Fitting a nanobody to a Falkowbacteria response regulator domain

The surface this nanobody covers is one face of a helix and the loops beside it, a mix of hydrophobic, polar and charged side chains. It belongs to a response regulatory domain-containing protein from Candidatus Falkowbacteria.

Target sequence: MKEKKKANVLLVDSDKISLMYYGEILKNYFTNIYKTENGQSAKGIISQLEDKQACFDLAIIYNKLDDMPGQEICQLVRAKNQKAKIITVTTNPFSYKIANARAEGFDNYLLKPVTVQKFLEVIRD

Starting nanobody: EVQLVESGGGTVQPGGSLRLSCEVSGTISNIIAMGWDRQAPGKQRELVATIFSSGLIHYADSVKGRFAISRDKDKNTVYLEMNNLKPEDTAVYYCDVHWLAGPRGDPADSWGQGTQVTVSS

Folding the sequences together gives this model.
């Protein structure tokens, strides 16, 4: 069994089931996983890590949070770690592409429903 | 319209076993997860077990090792095998399904009417 990575991971999605799912995928790979359901709480978590002189290395952020666009949280994570891997999640099946994600500051995107295979491929890239 | 029908509840003695079934019918696509919640008298509804479309499974700590969730994808049926039942497992058990509805894939939930499980000596 491989040792879990000590990277800090942020999961932001208004859907509790999605947060549980991502957490189950990631728990065998990472030790520090932070889950939250909205942008305001995500800002608080980012601030708490900053107070401890830490930042997020990986973030999975739903693009349309209930209280703000996911892009806003992406910008905050990126401001503290230019090398962070930041992935958006969307349910828009019609035309959301890598260019849309990158224009919003994300490194890549996932479409719901997300398979374990696709999730791992995207976070490893 | 989505309909969920739970079955398999009943009364058992401590240490006993029950198997709950839930059949999901209606027009449903893009299922993300199916599972079971429960609500005991005077308590908040709590998650018991969830099986994701990927096959990953999540259990509440209070049932881990005693309950097993499984799914028959061909029949859209989810099962909960409950072993070593304790009086604190007494509750109404609700089946739920979580999926993406409509052309934009909005998250949706449905749950059934519930089935009573009673554990008493």
């Amino acid at each position: 069994m491989k040792e879990k990575k000590k990277a800090n991971v942020l999961l932001v999605d208004s859907d509790k089931i999605s947060l549980m799912y991502y957490g189950e995928i990631l728990k065998n790979y990472f030790t520090n996983i932070y889950k939250t359901e909205n942008g305001q709480s995500a800002k608080g978590i980012i601030s708490q890590l900053e107070d401890k002189q830490a930042c997020f290395d990986l973030a999975i952020i739903y693009n349309k949070l209930d209280d703000m666009p996911g892009q806003e949280i992406c910008q905050l994570v990126r401001a503290k770690n230019q090398k962070a891997k930041i992935i958006t999640v969307t349910t828009n099946p019609f035309s959301y592409k890598i260019a849309n994600a990158r224009a919003e500051g994300f490194d890549n995107y996932l479409l719901k429903p997300v398979t374990v295979q696709k999730f791992l491929e995207v976070i490893r890239d | 319209e989505v309909q969920l029908v739970e079955s398999g509840g009943g009364t058992v003695q401590p240490g006993g076993s029950l198997r709950l079934s839930c059949e999901v019918s209606g027009t449903i696509s893009n299922i993300i997860a199916m599972g079971w919640d429960r609500q005991a008298p005077g308590k908040q509804r709590e998650l018991v077990a969830t099986i994701f479309s990927s096959g990953l499974i999540h259990y509440a700590d209070s049932v881990k090792g005693r309950f097993a969730i499984s799914r028959d994808k061909d029949k859209n049926t989810v099962y909960l095998e409950m072993n070593n039942l304790k009086p604190e497992d007494t509750a109404v058990y609700y089946c739920d399904v979580h999926w993406l509805a409509g052309p934009r894939g909005d998250p949706a939930d449905s749950w059934g009417q519930g089935t009573q499980v009673t554990v008493s000596s």

Residues are numbered sequentially along each chain, without an antibody numbering scheme. The nanobody's binding loops are CDR1, CDR2 and CDR3. At the start, CDR2 lies over the target's helical I17, M20, Y21 and E24, while CDR3 reaches its loop residues D15, T91, K112 and P113.

All structures and effects here come from computer prediction, and none is confirmed by experiment. Each trial edits the nanobody and is compared with the running best, initially the starting design.

Trial 1 is I to F at position 32 in CDR1, where isoleucine only grazes the target's I17 and P113. Does the variant retain, exceed or fall short of the starting design's binding?

Result: It is predicted to exceed it and becomes the running best. F32 packs against the target's I17 and Y21, the larger ring probably filling space that isoleucine leaves open. The gain comes despite the binder's S54 losing its packing on the target's Y21, and H98 its hydrogen bond to the target's D15.

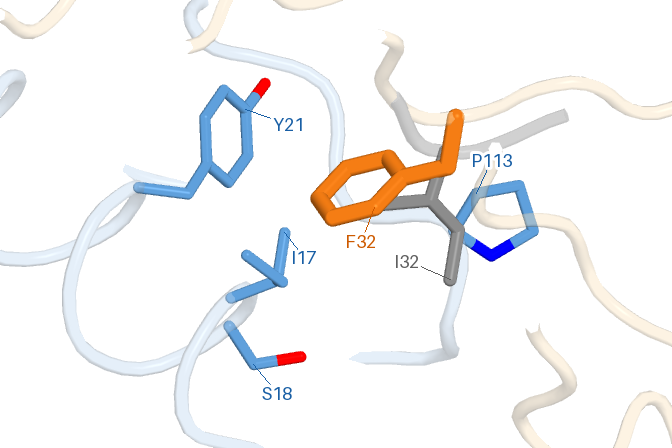
I to F at position 32 near target I17, S18, Y21 and P113, with the old side chain gray, the new one orange and target residues blue. Only one of the repeated predictions is pictured each time, with dashes for its possible hydrogen bonds; the text follows the consensus of the predictions, so the two can differ.

Trial 2 is L to Q at position 100 in CDR3, where leucine rests on the target's K112 and P113. Should we expect a boost in binding?

Result: No, expect about the same, so the running best stands. Glutamine keeps only the P113 contact, suggesting that leucine's hydrophobic packing is not essential.

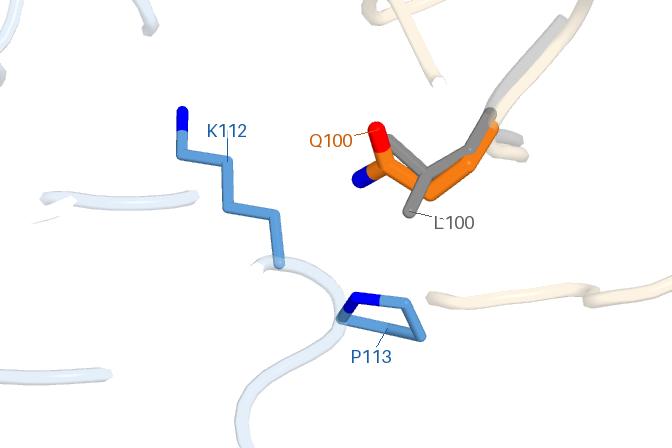
L to Q at position 100, beside target K112 and P113.

Trial 3 pairs F to H at position 52 in CDR2 with P to V at position 107 in CDR3. F52 sits against the target's I17, M20 and Y21, and P107 against its D15. What is the expected effect?

Result: Binding is expected to diminish greatly, and the pair is dropped. The model cannot place the nanobody reliably. A more polar ring on a hydrophobic patch could be responsible, as could losing proline's rigidity.

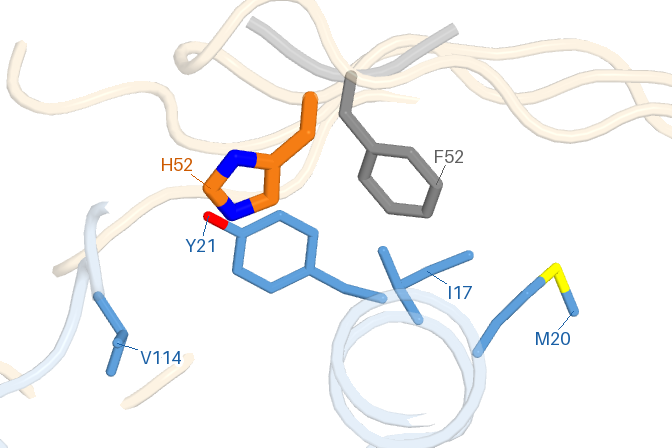
F to H at position 52, with target I17, M20, Y21 and V114.

Trial 4 combines F to L at position 52, on that same patch, with S to I at position 54, a CDR2 residue that brushes the target's Y21 and V116. Does binding hold, rise or fall?

Result: It is predicted to fall a long way, with no dependable pose, and neither edit is kept. Leucine is hydrophobic but lacks a flat ring, while isoleucine may crowd its neighbours. This trial cannot separate the two.

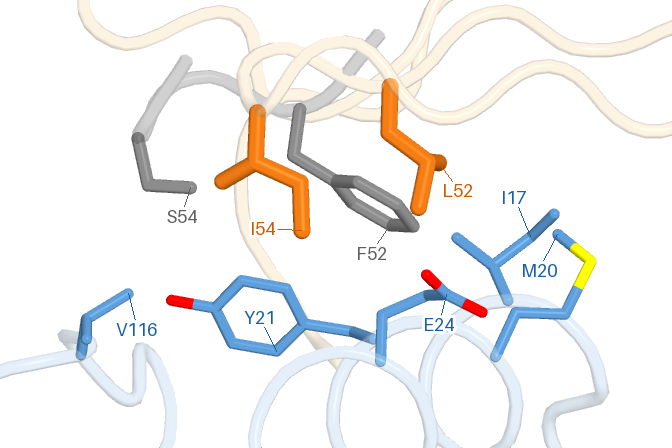
F to L at position 52 and S to I at position 54, near target I17, M20, Y21 and E24.

Trial 5 makes two CDR2 edits, T to R at position 50 and I to K at position 57. T50 packs against the target's M20, and I57 hardly reaches its E24. Is a boost likely?

Result: Yes, a boost is predicted, and both edits join the running best. R50 still contacts M20, K57 remains marginal, and the binder's H98 regains its hydrogen bond to the target's D15. Added positive charge may suit the target's acidic D15 and E24, though neither new residue forms a salt bridge and neither can take sole credit.

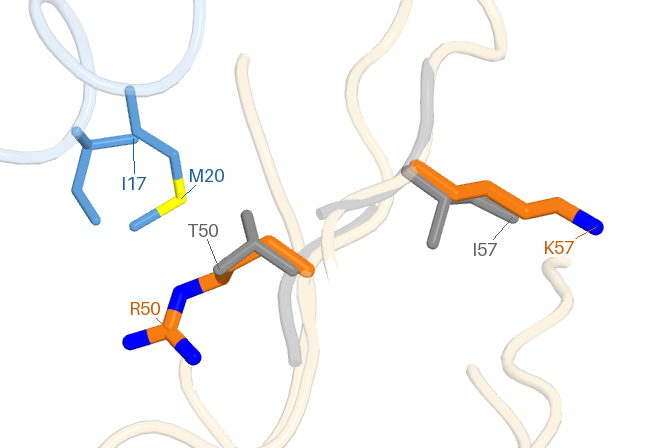
T to R at position 50 and I to K at position 57, with target I17 and M20.

Trial 6 is F to V at position 52 alone, replacing a ring that now leans on the target's M20 and Y21. What should this do to binding?

Result: It is expected to weaken it severely, so F52 stays. No convincing bound arrangement emerges. Valine is probably too short to span the patch, and here no second edit shares the blame.

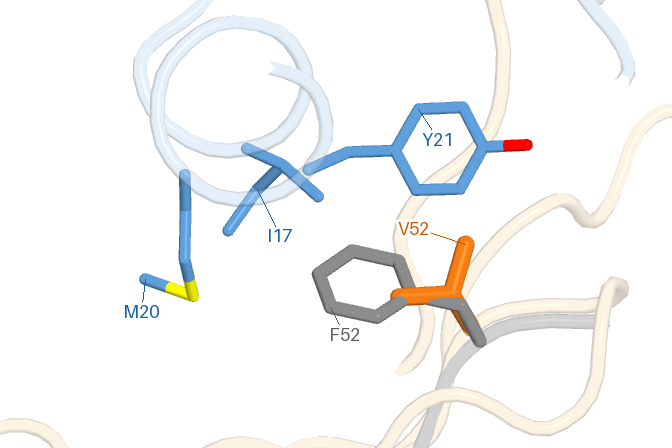
F to V at position 52, overlaid on the earlier design's pose with target I17, M20 and Y21.

Trial 7 is H to Y at position 98 in CDR3. Histidine hydrogen-bonds to the target's D15 and touches its I17. Does tyrosine match, beat or trail the running best?

Result: It trails in predicted binding and is set aside. Y98 keeps both interactions and adds packing against D15, so the contacts do not explain the decline.

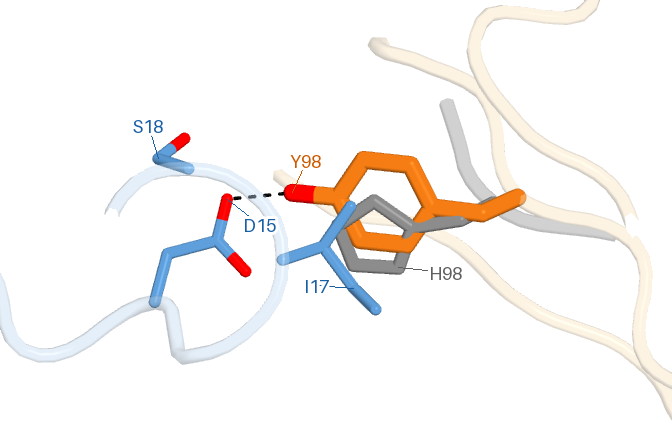
H to Y at position 98, near target D15, I17 and S18.

Trial 8 couples F to L at position 52 with K to Y at position 57. F52 covers the target's M20 and Y21, while K57 skims its E24. Should we expect tighter binding?

Result: No, expect a steep decline, and the pair is discarded. The pose is again uncertain. Leucine at 52 has now fared badly with two different partners, which points toward the missing ring without isolating it.

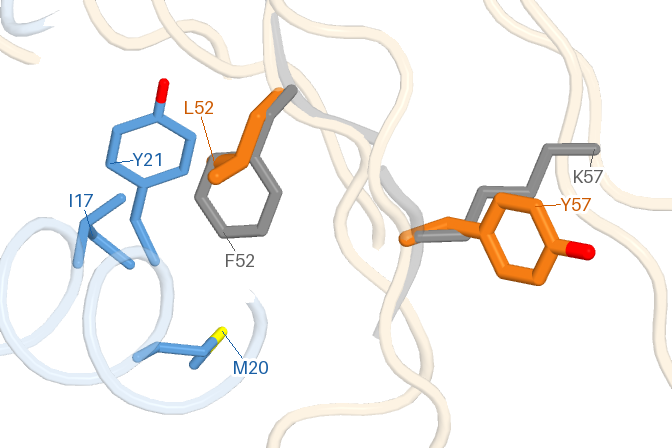
F to L at position 52 and K to Y at position 57, overlaid on the earlier pose with target I17, M20 and Y21.

Trial 9 is H to F at position 58 in CDR2, where histidine lies against the target's M20 and E24 and hydrogen-bonds to the latter. What effect is expected?

Result: Essentially none on predicted binding, so H58 remains. F58 keeps the packing without the hydrogen bond, and the binder's S54 again meets the target's Y21. The bond seems dispensable when a ring still covers this spot.

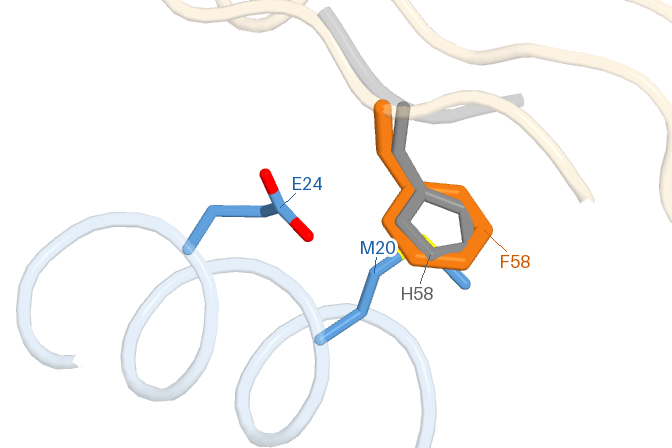
H to F at position 58, beside target M20 and E24.

Trial 10 joins F to I at position 52, over the target's M20 and Y21, with K to R at position 57, at the fringe of its E24. Is binding retained, exceeded or reduced?

Result: It is sharply reduced in the prediction, with no trustworthy placement, and the running best stands. Arginine preserves the charge at 57, making the lost ring the likelier cause.

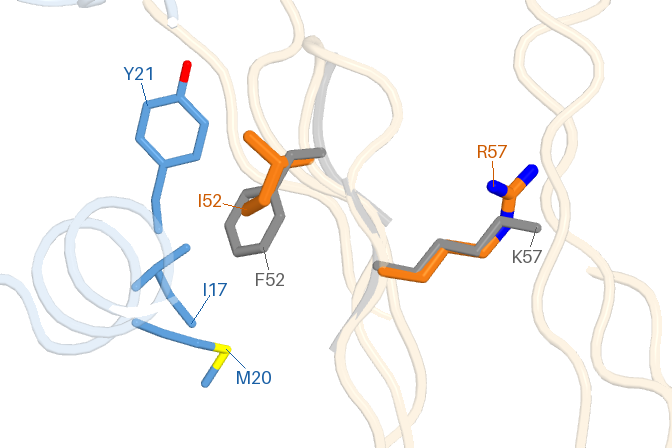
F to I at position 52 and K to R at position 57, overlaid on the earlier pose with target I17, M20 and Y21.

Trial 11 brings together L to Q at position 100 and R to N at position 104, both in CDR3. L100 packs on the target's K112 and P113, and R104 makes a backbone hydrogen bond to its T91. Should this boost binding?

Result: Yes, a boost is likely by the model, and both edits are carried forward. Q100 keeps leucine's packing and hydrogen-bonds to the target's S18, Y22 and V114 backbone. N104 has no lasting contact. The binder's A101 now touches the target's K112, and R50 shifts from the target's M20 to I17. Glutamine alone made no difference in trial 2, so its new bonds may depend on N104, on the intervening CDR2 edits, or on both.

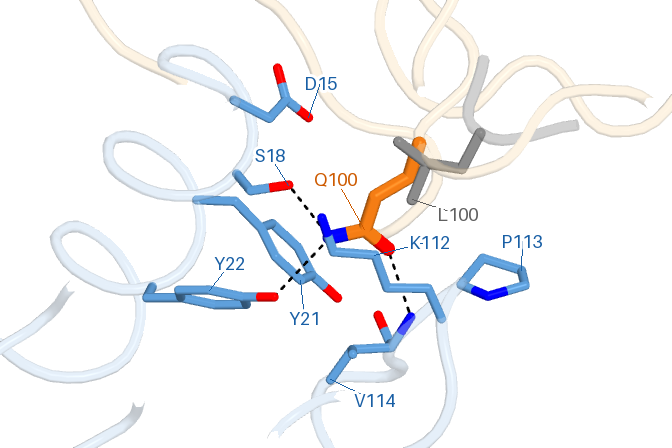
L to Q at position 100, with target residues including S18, Y22, K112, P113 and V114.

Trial 12 is F to L at position 32 with G to I at position 105 in CDR3. F32 contacts the target's I17 and Y21, while G105 only skirts its Y62 and T91. How should binding respond?

Result: It is expected to diminish, and neither edit stays. L32 packs on the target's P113 instead, and I105 just grazes T91. The binder's P103 and N104 gain contacts around the target's T91, P93 and F94, but Q100 loses its bonds to the target's S18 and Y22 and its packing on K112. This looks like a poor trade, which either edit could cause.

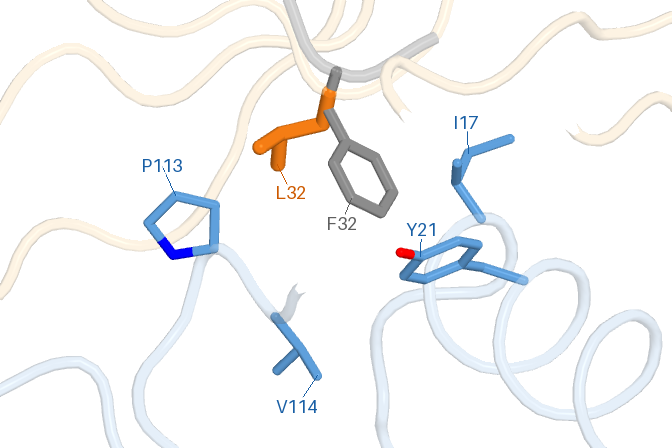
F to L at position 32, near target I17, Y21, P113 and V114.

Trial 13 combines L to I at position 56 in CDR2 with D to A at position 106 in CDR3. L56 lies across the target's Y21, E24 and I25, and D106 forms a salt bridge with its K64. Does the variant keep pace with the running best, pass it or fall behind?

Result: It roughly keeps pace in predicted binding and is not adopted. I56 touches only E24, and A106 makes no stable contact. The lost interactions apparently contribute little, perhaps because they sit at the rim.

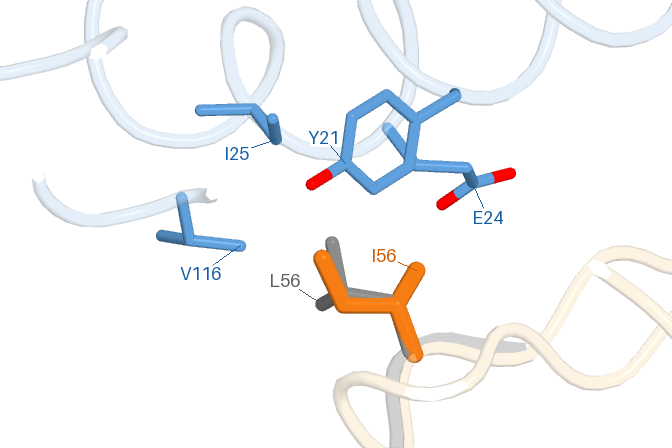
L to I at position 56, with target Y21, E24, I25 and V116.

Trial 14 pairs F to M at position 32, against the target's I17 and Y21, with D to S at position 106, the partner of its K64. Can we expect a gain?

Result: No, a decline is predicted, and the running best holds. M32 keeps both contacts, S106 loses the salt bridge, and the binder's F52 loses touch with the target's I17. Since trial 13 tolerates losing that bridge, flexible methionine is the stronger suspect, though it is not tested alone.

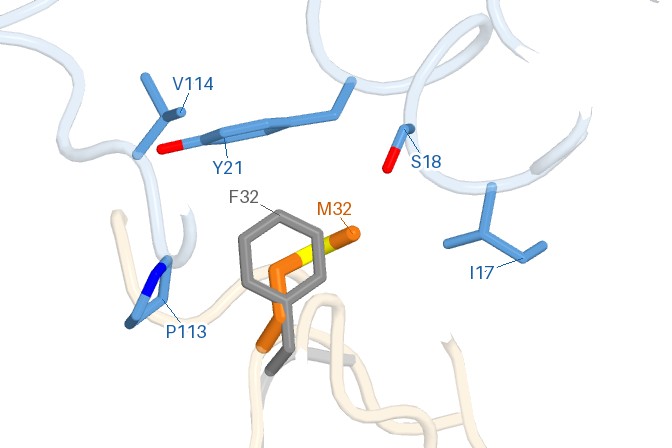
F to M at position 32, near target I17, S18, Y21, P113 and V114.

Trial 15 is R to A at position 50 with H to V at position 58. R50 rests on the target's I17, while H58 packs on its M20 and E24 and hydrogen-bonds to E24. What is the likely effect?

Result: Binding is expected to weaken, so both edits are dropped. A50 has no consistent contact, V58 keeps only the packing, and the binder's F52 slips off the target's M20. Shrinking two side chains probably loosens the fit around that ring.

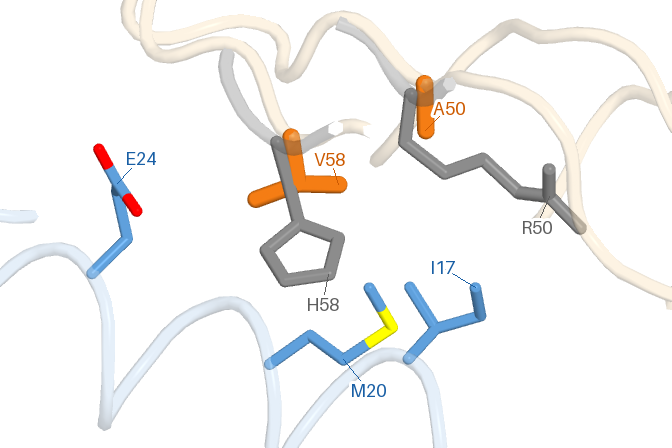
R to A at position 50 and H to V at position 58, with target I17, M20 and E24.

Trial 16 is F to N at position 52, where the ring meets the target's I17, M20 and Y21. Is binding preserved, improved or worsened?

Result: It is predicted to be much worse, and F52 stays. The model settles on no reliable pose. A small polar amide is probably a poor cover for this hydrophobic surface.

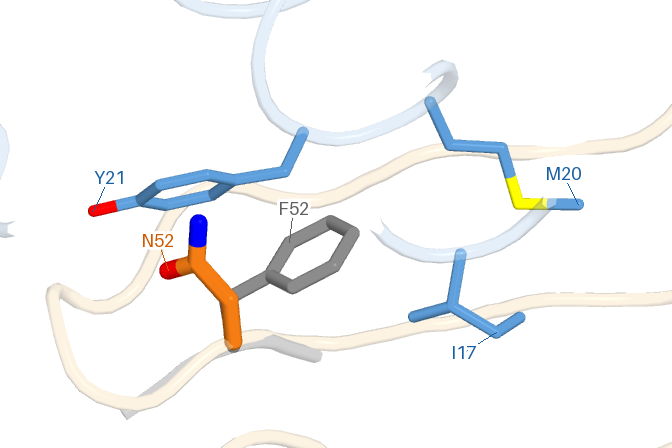
F to N at position 52, overlaid on the earlier pose with target I17, M20 and Y21.

Trial 17 is A to V at position 33 in CDR1, where alanine scarcely touches the target's I17. Should the larger side chain boost binding?

Result: No, expect a large decline, so A33 is kept. V33 does pack on I17, and the binder's R50, Q100 and G105 pick up contacts. However, Q100 loses its bonds to the target's S18 and Y22, and P107 leaves the target's D15. The extra bulk may push CDR3 out of position.

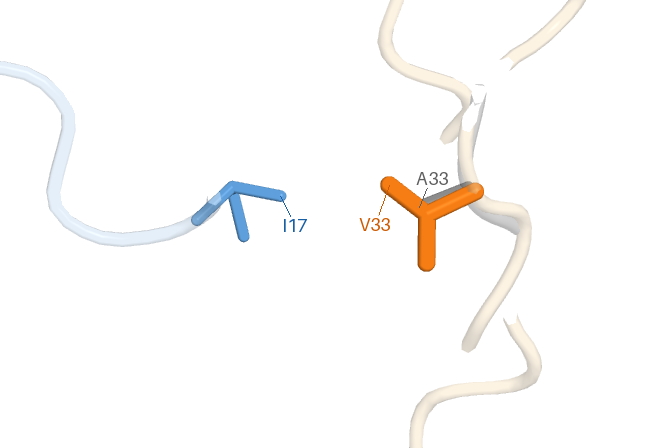
A to V at position 33, beside target I17.

The overall best is the design from trial 11, which carries F32, R50, K57, Q100 and N104. It is predicted to bind far better than the start, with a confidently modelled interface.

Final nanobody: EVQLVESGGGTVQPGGSLRLSCEVSGTISNIFAMGWDRQAPGKQRELVARIFSSGLKHYADSVKGRFAISRDKDKNTVYLEMNNLKPEDTAVYYCDVHWQAGPNGDPADSWGQGTQVTVSS

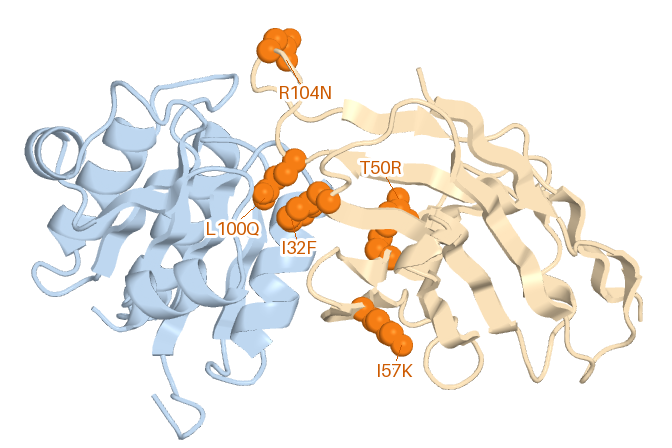
The final complex, with the target pale blue, the binder pale orange and side chains that differ from the start as orange spheres.

For this target, the predictions favor aromatic cover over its I17, M20 and Y21. That means phenylalanine at binder position 52, where every variant with a replacement loses its pose, and phenylalanine at 32. Around these rings they favor R50 together with K57, a ring such as histidine or phenylalanine at 58, and histidine at 98 facing the target's D15. They also favor Q100 in the company of N104, bonding to the target's S18, Y22 and V114 backbone. Binder positions 56 and 106 appear more forgiving.

The changes to avoid, by these predictions, are smaller or polar residues at 52, added bulk at 33, tyrosine at 98, and shrinking 50 and 58 together. New contacts elsewhere do not seem to repay the loss of Q100's hydrogen bonds.